# Mutating an antibody Fv against a fatty acid desaturase domain-containing protein

The surface that the binder covers is mostly helical and rich in charged side chains, with lysines and arginines lying beside acidic residues and a few aromatic rings. It belongs to a fatty acid desaturase domain-containing protein from Verrucomicrobiota, and the sequence used here may be a single domain of that protein.

Target sequence: MLTDRTKFIRWYVSPYNRLKQIPRGDGAFVALSMGFFLCERYYRIKSNTITQHNKTEPFLKKAAWDFDCDLKLFRHFWFLFRHGMQHQGQPKKKIKDYQLGGKTYRYKWMIGAEFGERPSLCVNNGRKIIAINPWKFTRFMLTRFIRNPEILRRSISHSLGDIFPLPPGCQCSEKPY

Starting antibody Fv: VH: EVQLQESGPSLVKPSQTLSLTCSVTGDSITDFEQSWIRKFPGNKLEYMGYISRRGVTLYHPSLKSRISITRDTSKNQHYLQLSSVTTEDTATYYCANLDYGYWGEGTLVTVSA VL: DIVLTQSPATLSVTPGDSVSLSCRASQSISNSLHWYQQKSHESPRLLIKYTTQRASGIPSRFSGSGSGTDFTLSINSVETEDFGMYFCQQDYEKLITFGGGTKLEIK

Predicted structure:
Amino acid sequence: MLTDRTKFIRWYVSPYNRLKQIPRGDGAFVALSMGFFLCERYYRIKSNTITQHNKTEPFLKKAAWDFDCDLKLFRHFWFLFRHGMQHQGQPKKKIKDYQLGGKTYRYKWMIGAEFGERPSLCVNNGRKIIAINPWKFTRFMLTRFIRNPEILRRSISHSLGDIFPLPPGCQCSEKPY
Amino acid sequence: EVQLQESGPSLVKPSQTLSLTCSVTGDSITDFEQSWIRKFPGNKLEYMGYISRRGVTLYHPSLKSRISITRDTSKNQHYLQLSSVTTEDTATYYCANLDYGYWGEGTLVTVSA
Amino acid sequence: DIVLTQSPATLSVTPGDSVSLSCRASQSISNSLHWYQQKSHESPRLLIKYTTQRASGIPSRFSGSGSGTDFTLSINSVETEDFGMYFCQQDYEKLITFGGGTKLEIK
């Protein structure tokens, strides 16, 4: 029987390393997407908000702490990138901040190896850019899981099962029943 | 396996600076945040402060004028300095990572003339 | 800062008794309340994280409950190795604090 740590390495760390080998950084959006769902899972466990899907501020607060990132910037990064990645495959260009009265904020976005593991705000000719290193951000989250046995135990036993082969004699169809 | 070990003088005179080292093995402190916690003779625990993976510190307000937490990433060590000590600073001092559940064995520091 | 008040300060019991230890927070801390055991000459040992989540290797006789400001550690059928100090700890805010402790001692 594989340990929770070994399962996590095989299911997330190894694929991450394969994505990083794709030329020109072409695996970056997939890696960043992994970083976002790992980040949300980790910090929802820490804030006990796994079943409270519409509560984002408690886990964002703890995540921002661990990244040593300003909470407003981390929140704007999250909504710009995570929501865009989830719905469009790329970050958005505007967000609303309901912690600040629903005010609309407009950003450009950048990803690249020259940026850090936490979001940064760049300003060029009045244009605000939120930037992230997709590889360092995701690696930070992979490392947080590996080094936290209680989070690993919760993640593997509650969120992910073993991948099982089909039972002998099982037949599957792509056609509806 | 990560191991934390405190070291430093066990006896410090009043008004001097208490200096302790936390040596970390099994992981790099660039991936590892660390706290200092002390236990007084009456079994009361006090959270003293924290240094993040990026070197950012947070200190308990009651100690802020006297405490310094630093690190040397090349030696994989964290340091605690507490200045102007009194006999009320006599305690067992621990380095720890509370998020990952790692604790050092603790070191007793007695402040006495 | 967030003050955690533990009661009682001392609890004298006979092995086999069931007990409850209280921790009250000065403000709501949601479920960011953790419980530690510390025996003489040992480092603190994590028992319960996030109010109810037993740490790996902790016997099922330990359980936690509560939310907001009122939290309880329960020990069903105390065993001789359970005697020692018990602390609650919060990390709802970045400045971590501990409760004053409850000593569990043999009657």

Binder residues carry the prefix HC (heavy chain) or LC (light chain), and residues without a prefix belong to the target. Numbering runs sequentially along each chain and follows no antibody scheme. All structures and outcomes here are computed predictions, and none has been checked by experiment.

## Trial 1

The starting design is the current lead, and it receives HC Val56 to Glu and HC Asp99 to Tyr. The valine rests against Asp68. The aspartate, in CDR-H3, forms salt bridges with Lys46 and Arg144 and hydrogen bonds with Tyr42 and Asn148, while sitting near the like charge of Asp66.

Due to these mutations, the predicted interaction is severely undermined. The variant cannot be placed reliably on the target. Removing a charge between basic residues and adding an acid beside Asp68 could both contribute, and neither mutation is kept.

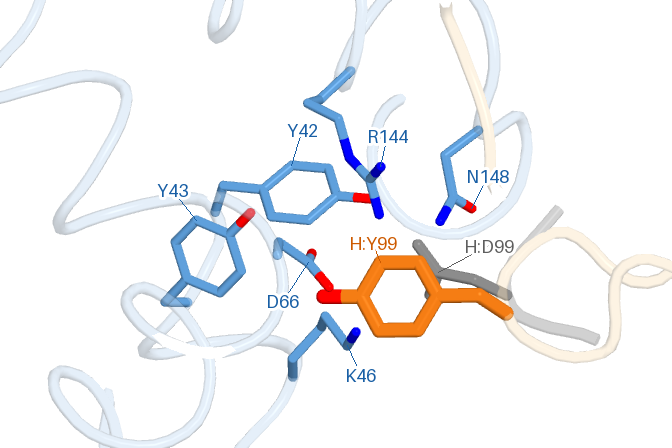
HC Asp99 to Tyr, laid onto the starting pose near Tyr42, Lys46, Asp66 and Arg144, with the old side chain gray, the new one orange and target residues blue. These views use one predicted model apiece and draw its polar contacts as dashes; the text goes by what most predictions agree on, which may be fewer bonds.

## Trial 2

HC Arg54 to His alters CDR-H2. The arginine lies against Asp68 and pairs with Glu117, but it also presses on the positively charged Arg118.

Assessed for binding to the target, the variant is predicted to bind more strongly than the current lead, and replaces it. The histidine hydrogen-bonds to Asp68 and Glu117 and nestles against Phe67 and Arg118. A mostly neutral ring probably suits this mixed patch because it can engage the acids without repelling Arg118.

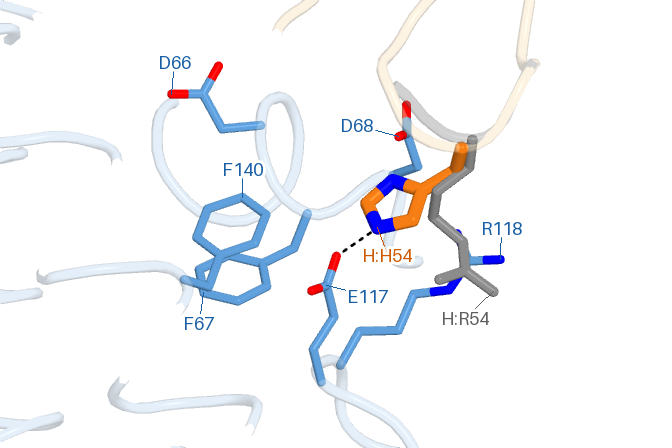
HC Arg54 to His among Phe67, Asp68, Glu117 and Arg118.

## Trial 3

HC Glu33 to Arg in CDR-H1 comes with HC Tyr100 to Leu in CDR-H3. The glutamate pairs with Arg144 but lies close to Asp66, and the tyrosine covers Arg144, Arg147 and Asn148.

Against the target, the pair makes for a better predicted binder, and both mutations are carried forward. HC Arg33 forms a salt bridge with Asp66 and leans on Trp65, while HC Leu100 touches only Asn148. HC Phe32 now meets Arg144 and Arg147, and HC Asp31 gains a backbone hydrogen bond to Arg144, although HC Asp99 loses Tyr42, Arg144 and Asn148. Turning repulsion at Asp66 into attraction may help, as may the room left by the smaller leucine, but the effects cannot be separated.

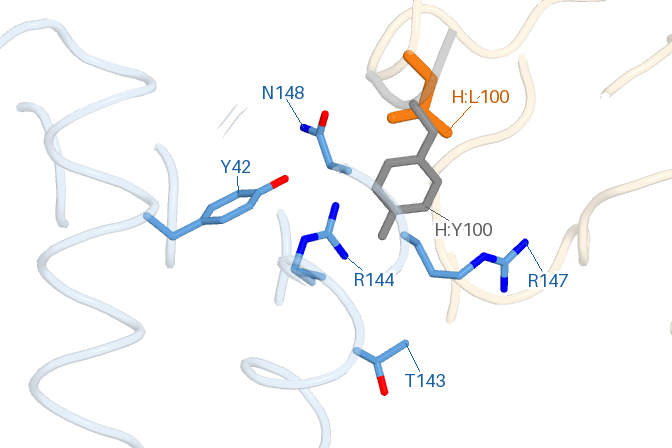
HC Tyr100 to Leu beside Arg144, Arg147 and Asn148.

## Trial 4

HC Ser28 to Asn and HC Phe32 to Tyr both fall in CDR-H1. The serine has no lasting contact with the target, while the phenylalanine lies against Arg144 and Arg147.

For this variant, binding is expected to decrease relative to the current lead, which is retained. The asparagine finds no steady partner, and the tyrosine touches the same arginines, so the contacts do not explain the decline.

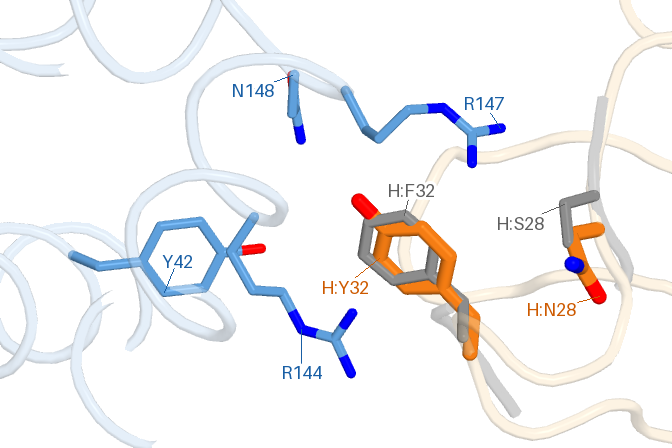
HC Phe32 to Tyr and HC Ser28 to Asn, with Tyr42, Arg144, Arg147 and Asn148.

## Trial 5

HC Ser28 to Gly is combined with HC Tyr50 to Arg. The serine has no regular partner, whereas the CDR-H2 tyrosine both rests on Trp65 and hydrogen-bonds to it.

In the prediction, this binder should bind less avidly than the current lead, so it is set aside. HC Arg50 makes no stable contact, and HC Gly28 only grazes Arg147. HC Arg33 also leaves Trp65, LC Ser32 loses its hydrogen bond to Lys62, and HC Asp27 trades its salt bridge with Arg147 for a backbone hydrogen bond. Uncovering Trp65 is a plausible cost, though a more flexible CDR-H1 could matter too.

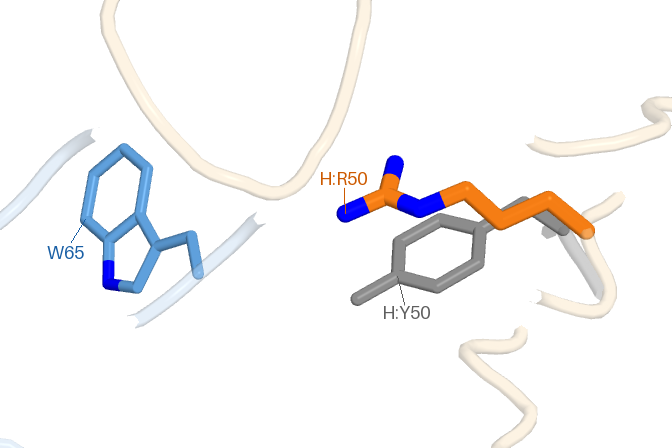
HC Tyr50 to Arg next to Trp65.

## Trial 6

The mutations are HC Phe32 to Ile and HC Tyr50 to Phe. The original rings contact Arg144 and Arg147 in the first case and Trp65 in the second.

Once both are made, the binder is predicted to grip the target far more loosely than the current lead does, and they are dropped. No trustworthy pose emerges. Isoleucine lacks a flat face to lay against arginines, and phenylalanine lacks the hydroxyl that could bond to Trp65, so either loss may be responsible.

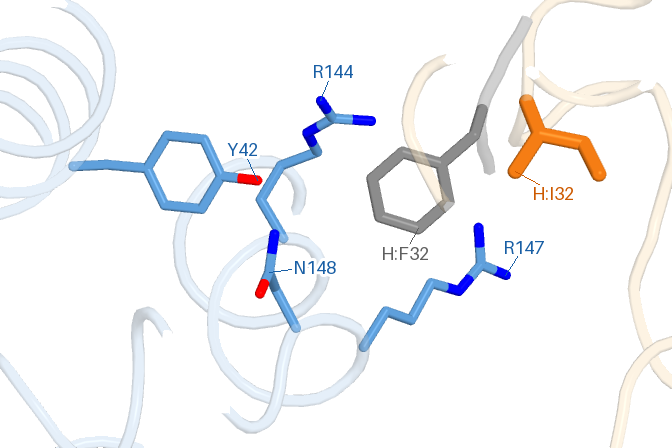
HC Phe32 to Ile near Arg144, Arg147 and Asn148.

## Trial 7

HC Val56 to Met and HC Leu100 to Phe enlarge side chains that touch Asp68 and Asn148, respectively.

Due to this pair, the modelled interaction is greatly weakened, and the current lead stands. The methionine hardly reaches Asp68, while the phenylalanine contacts Arg147 as well as Asn148. HC Asp99 switches from Lys46 to Arg144, HC Asp31 loses its backbone bond to Arg144, and HC His54 leaves Phe67. The extra bulk may push neighbouring residues out of more useful positions.

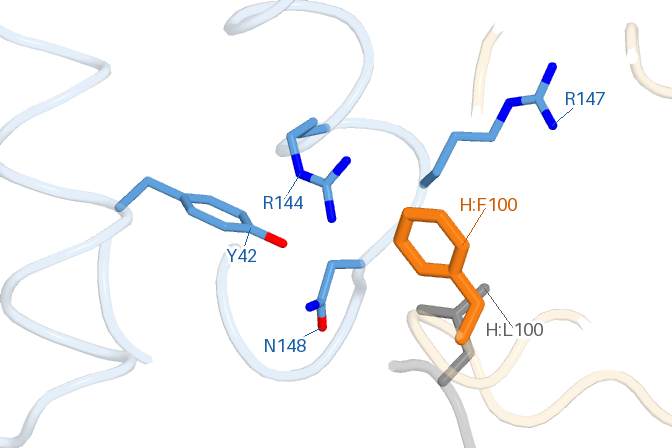
HC Leu100 to Phe alongside Arg144, Arg147 and Asn148.

## Trial 8

HC Arg33 to His is paired with HC Arg53 to Gly. Each arginine combines a salt bridge with an aromatic contact: HC Arg33 with Asp66 and Trp65, and HC Arg53 with Glu117 and Phe140.

When its binding is computed, the variant binds far less strongly than the current lead and is discarded. Its position on the target is uncertain. A likely reason is that neither a short, mostly neutral histidine nor a glycine can replace arginine's reach and charge toward these acids.

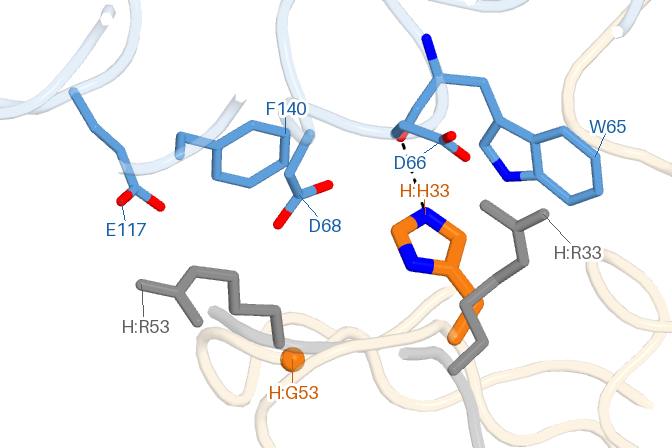
HC Arg33 to His and HC Arg53 to Gly, with Trp65, Asp66, Glu117 and Phe140.

## Trial 9

HC Val56 to Arg accompanies LC Tyr92 to Ile. The valine sits against Asp68, and the CDR-L3 tyrosine brushes Lys61.

Against the target, these mutations make for a much worse predicted binder, and neither is adopted. HC Arg56 gains a salt bridge with Asp68 but approaches Arg118, and HC His54 loses its hold on Asp68 and Phe67. HC Arg53 now lies near the like charge of Arg144, while LC Ile92 only skims Lys62. The new salt bridge may cost more in repulsion and displacement than it returns, although the LC mutation could share the blame.

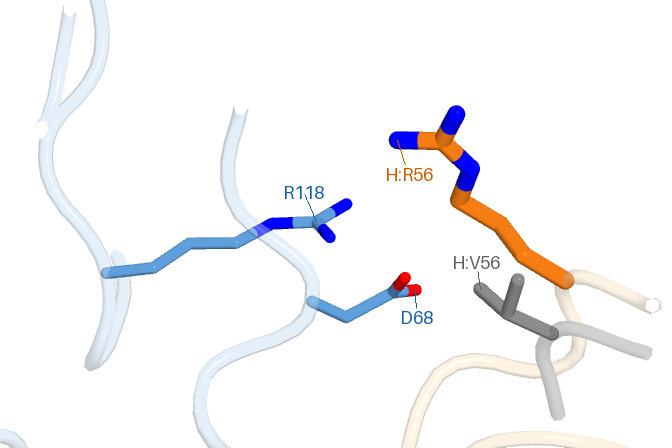
HC Val56 to Arg beside Asp68 and Arg118.

## Trial 10

HC Asp31 to Ser and LC Asp91 to Tyr each replace an acid. HC Asp31 pairs with Arg147 and has a backbone hydrogen bond to Arg144. LC Asp91, in CDR-L3, holds Lys62 through a salt bridge and a backbone bond, and touches Trp65.

With these replacements, binding is expected to fall sharply relative to the current lead, which stays in place. The backbone bonds survive, the serine touches Arg147 and the tyrosine touches Trp65, but both salt bridges vanish. Leaving Lys62 without its counter-charge is one plausible cause, though this trial does not isolate it.

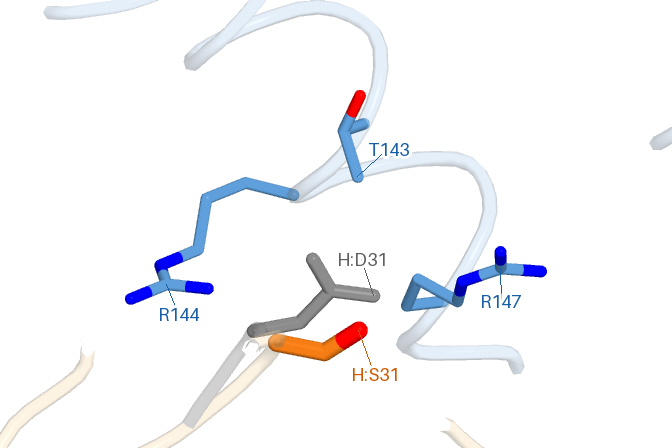
HC Asp31 to Ser near Thr143, Arg144 and Arg147.

## Trial 11

HC Ser52 to Ile is made together with HC Asp99 to Pro. The CDR-H2 serine hydrogen-bonds to Asp68, and the aspartate pairs with Lys46 close to Asp66.

As modelled, this binder should bind much less avidly than the current lead, and it goes no further. There is no dependable pose to inspect. Neither new side chain can supply the original polar interaction, and proline may also distort CDR-H3.

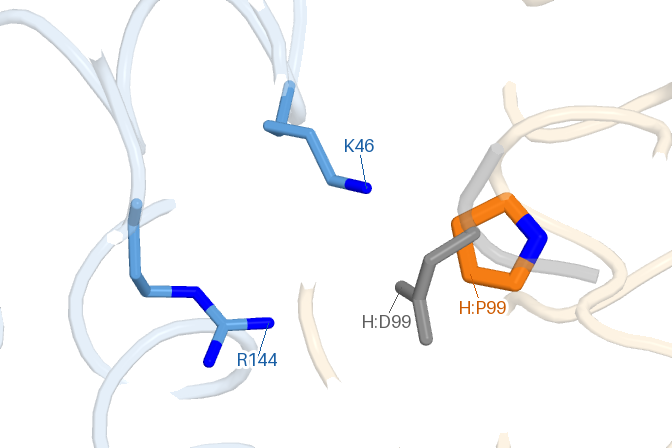
HC Asp99 to Pro, laid onto the earlier design's pose near Lys46 and Arg144.

## Trial 12

HC Asp31 to Thr comes with LC Glu93 to Asp. HC Asp31 has its salt bridge to Arg147 and backbone bond to Arg144, while the CDR-L3 glutamate lightly touches Lys61 and Trp65.

Once these are made, the binder is predicted to grip the target more tightly than the current lead does, and both are carried forward. HC Thr31 keeps the backbone bond and rests on Arg147, so a salt bridge at this position appears dispensable. LC Asp93 makes the same faint contacts as before. Elsewhere, LC Tyr50 and LC Thr52 gain hydrogen bonds to Asn48, and LC Gln53 gains one to the backbone of Ile45. The benefit may come from a closer seating of CDR-L2, which cannot be credited to either mutation alone.

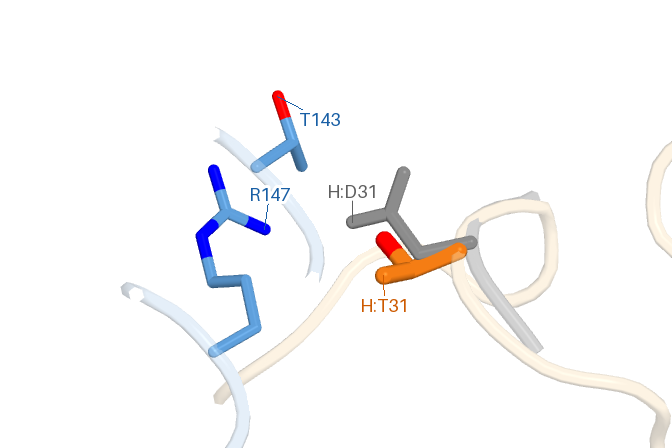
HC Asp31 to Thr beside Thr143 and Arg147.

## Trial 13

LC Asp93 to Gly is the only mutation. The aspartate makes glancing contact with Lys61 and Trp65.

Due to this mutation, the computed interaction is badly undermined, so the aspartate stays. The variant has no reliable pose, and such slight contacts do not explain so large an effect. Glycine may loosen CDR-L3, or the lost charge may have attracted the nearby target lysines from a distance.

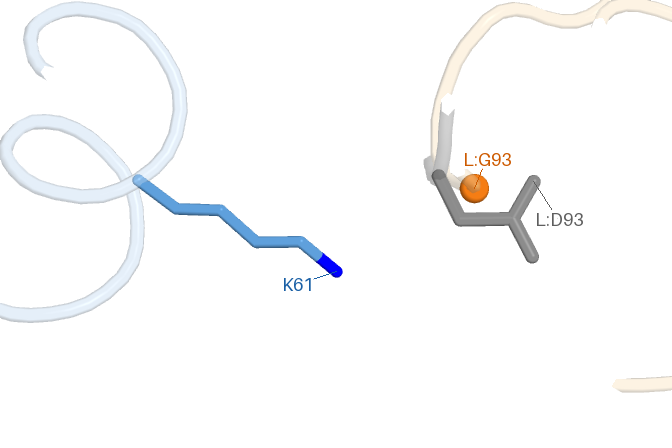
LC Asp93 to Gly near Lys61.

## Trial 14

HC Asp27 to Glu is joined by LC Asp91 to Ser. The CDR-H1 aspartate pairs with Arg147, and the CDR-L3 aspartate pairs with Lys62 while touching Trp65.

Assessed against the target, the variant is predicted to bind far less strongly than the current lead and is not kept. Its placement is too uncertain to give contacts. Glutamate preserves its position's charge whereas serine does not, so the loss of LC Asp91 is the likelier cause, in line with trial 10. Neither trial changes that residue alone.

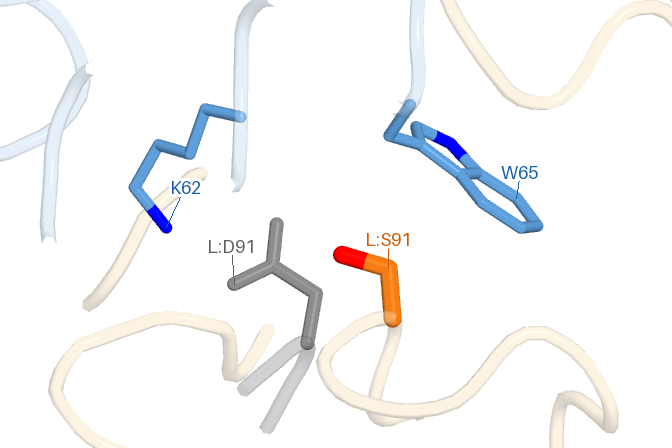
LC Asp91 to Ser next to Lys62 and Trp65.

## Trial 15

LC Ser56 to Asn changes a CDR-L2 residue that has a backbone hydrogen bond to Glu150.

For this variant, binding is expected to stay about level with the current lead, which keeps its serine. The asparagine only brushes Glu150 and Arg153, and LC Arg54 loses a backbone bond to Arg154. In exchange, LC Lys49 pairs with Glu150 and LC Gln53 hydrogen-bonds to Arg154. These gains and losses probably offset each other.

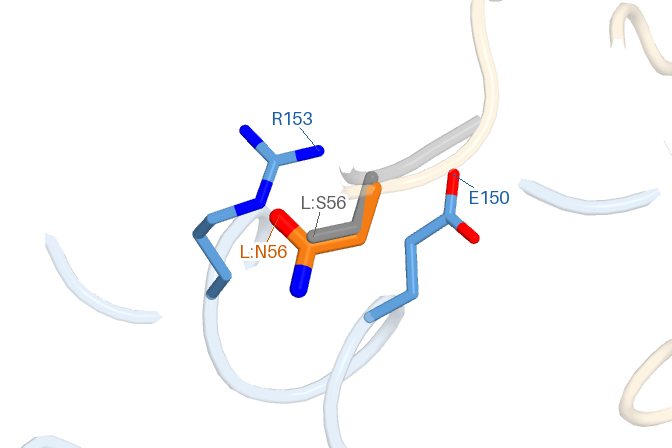
LC Ser56 to Asn beside Glu150 and Arg153.

## Trial 16

HC Ser52 to Asn is tested with LC Tyr92 to Phe. The serine hydrogen-bonds to Asp68, and in the current lead the tyrosine has a backbone bond to Lys61.

The binder with this pair is expected to bind far less avidly than the current lead, and both are left behind. No clear pose is found. Phenylalanine could in principle keep a backbone bond, so a poor fit of the larger asparagine beside Asp68 seems plausible, though the missing tyrosine hydroxyl may also matter.

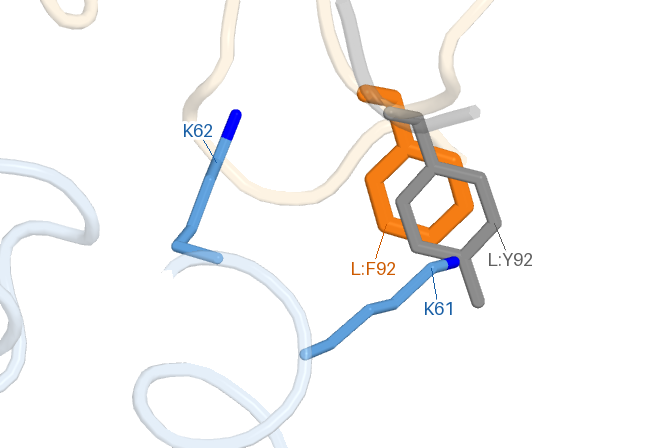
LC Tyr92 to Phe near Lys61 and Lys62.

## Trial 17

HC Asp27 to Arg and HC Thr31 to Ala both face Arg147. The aspartate forms a salt bridge with it, and the threonine rests on it while making a backbone bond to Arg144.

Once these are made, the modelled binder grips the target much more loosely than the current lead does, and they are rejected. The alanine preserves the threonine's contacts. HC Arg27 hydrogen-bonds to the backbone of Arg147 but brings like charges together, as HC Arg53 now does with Arg144. LC Thr52 and LC Gln53 lose their bonds to Asn48 and Ile45. The charge reversal is the likelier culprit, although it is not tested alone.

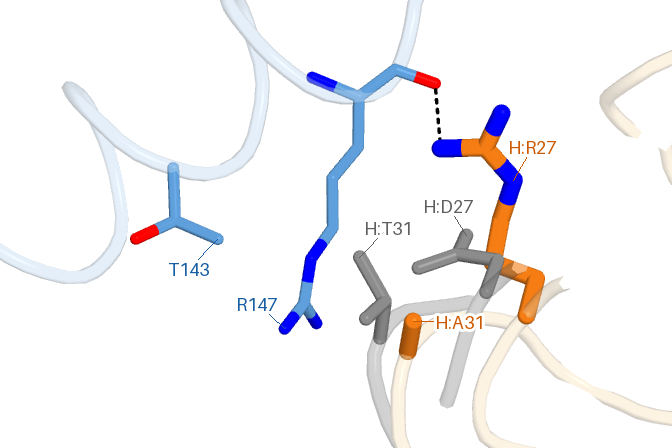
HC Thr31 to Ala and HC Asp27 to Arg, with Thr143 and Arg147.

## The resulting design

The best design overall comes from trial 12 and is predicted to bind far better than the start, with a confidently modelled interface. It carries HC Asp31 to Thr, HC Glu33 to Arg, HC Arg54 to His, HC Tyr100 to Leu and LC Glu93 to Asp.

Final sequence: VH: EVQLQESGPSLVKPSQTLSLTCSVTGDSITTFRQSWIRKFPGNKLEYMGYISRHGVTLYHPSLKSRISITRDTSKNQHYLQLSSVTTEDTATYYCANLDLGYWGEGTLVTVSA VL: DIVLTQSPATLSVTPGDSVSLSCRASQSISNSLHWYQQKSHESPRLLIKYTTQRASGIPSRFSGSGSGTDFTLSINSVETEDFGMYFCQQDYDKLITFGGGTKLEIK

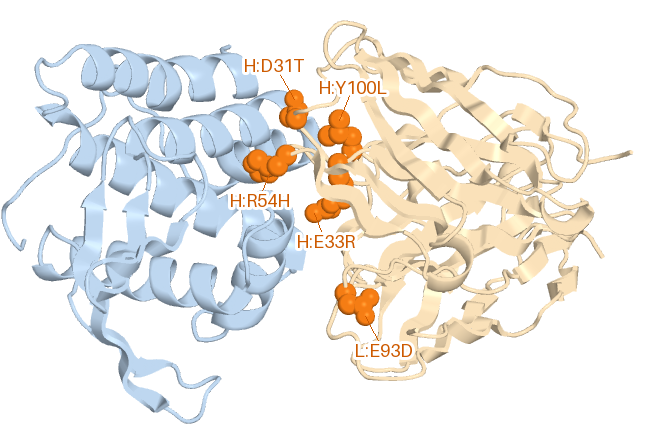
The whole final complex, with the target pale blue, the binder pale orange and the side chains that differ from the start as orange spheres.

## What this target wants from a binder

The predictions favor charges matched to each local patch. Acids at HC 27, HC 99 and LC 91 meet Arg147, Lys46 and Lys62, while arginines at HC 33 and HC 53 meet Asp66 and Glu117. Where Asp68, Glu117 and Arg118 crowd together, histidine is preferred to arginine at HC 54, the only gain traced to a single mutation.

They also favor phenylalanine at HC 32 against Arg144 and Arg147, and tyrosine at HC 50 against Trp65. Modestly sized side chains do well nearby: threonine at HC 31, serine at HC 52, valine at HC 56 and leucine at HC 100. These preferences come from paired mutations, so each is tentative. CDR-L2 adds hydrogen bonds around Asn48, and LC 56 accepts serine or asparagine.

The predictions argue against removing the matched charges, placing arginine beside Arg118 or Arg147, and adding bulk at HC 52, HC 56 or HC 100. They also strongly favor aspartate over glycine at LC 93, even though that residue has only marginal contact with the target.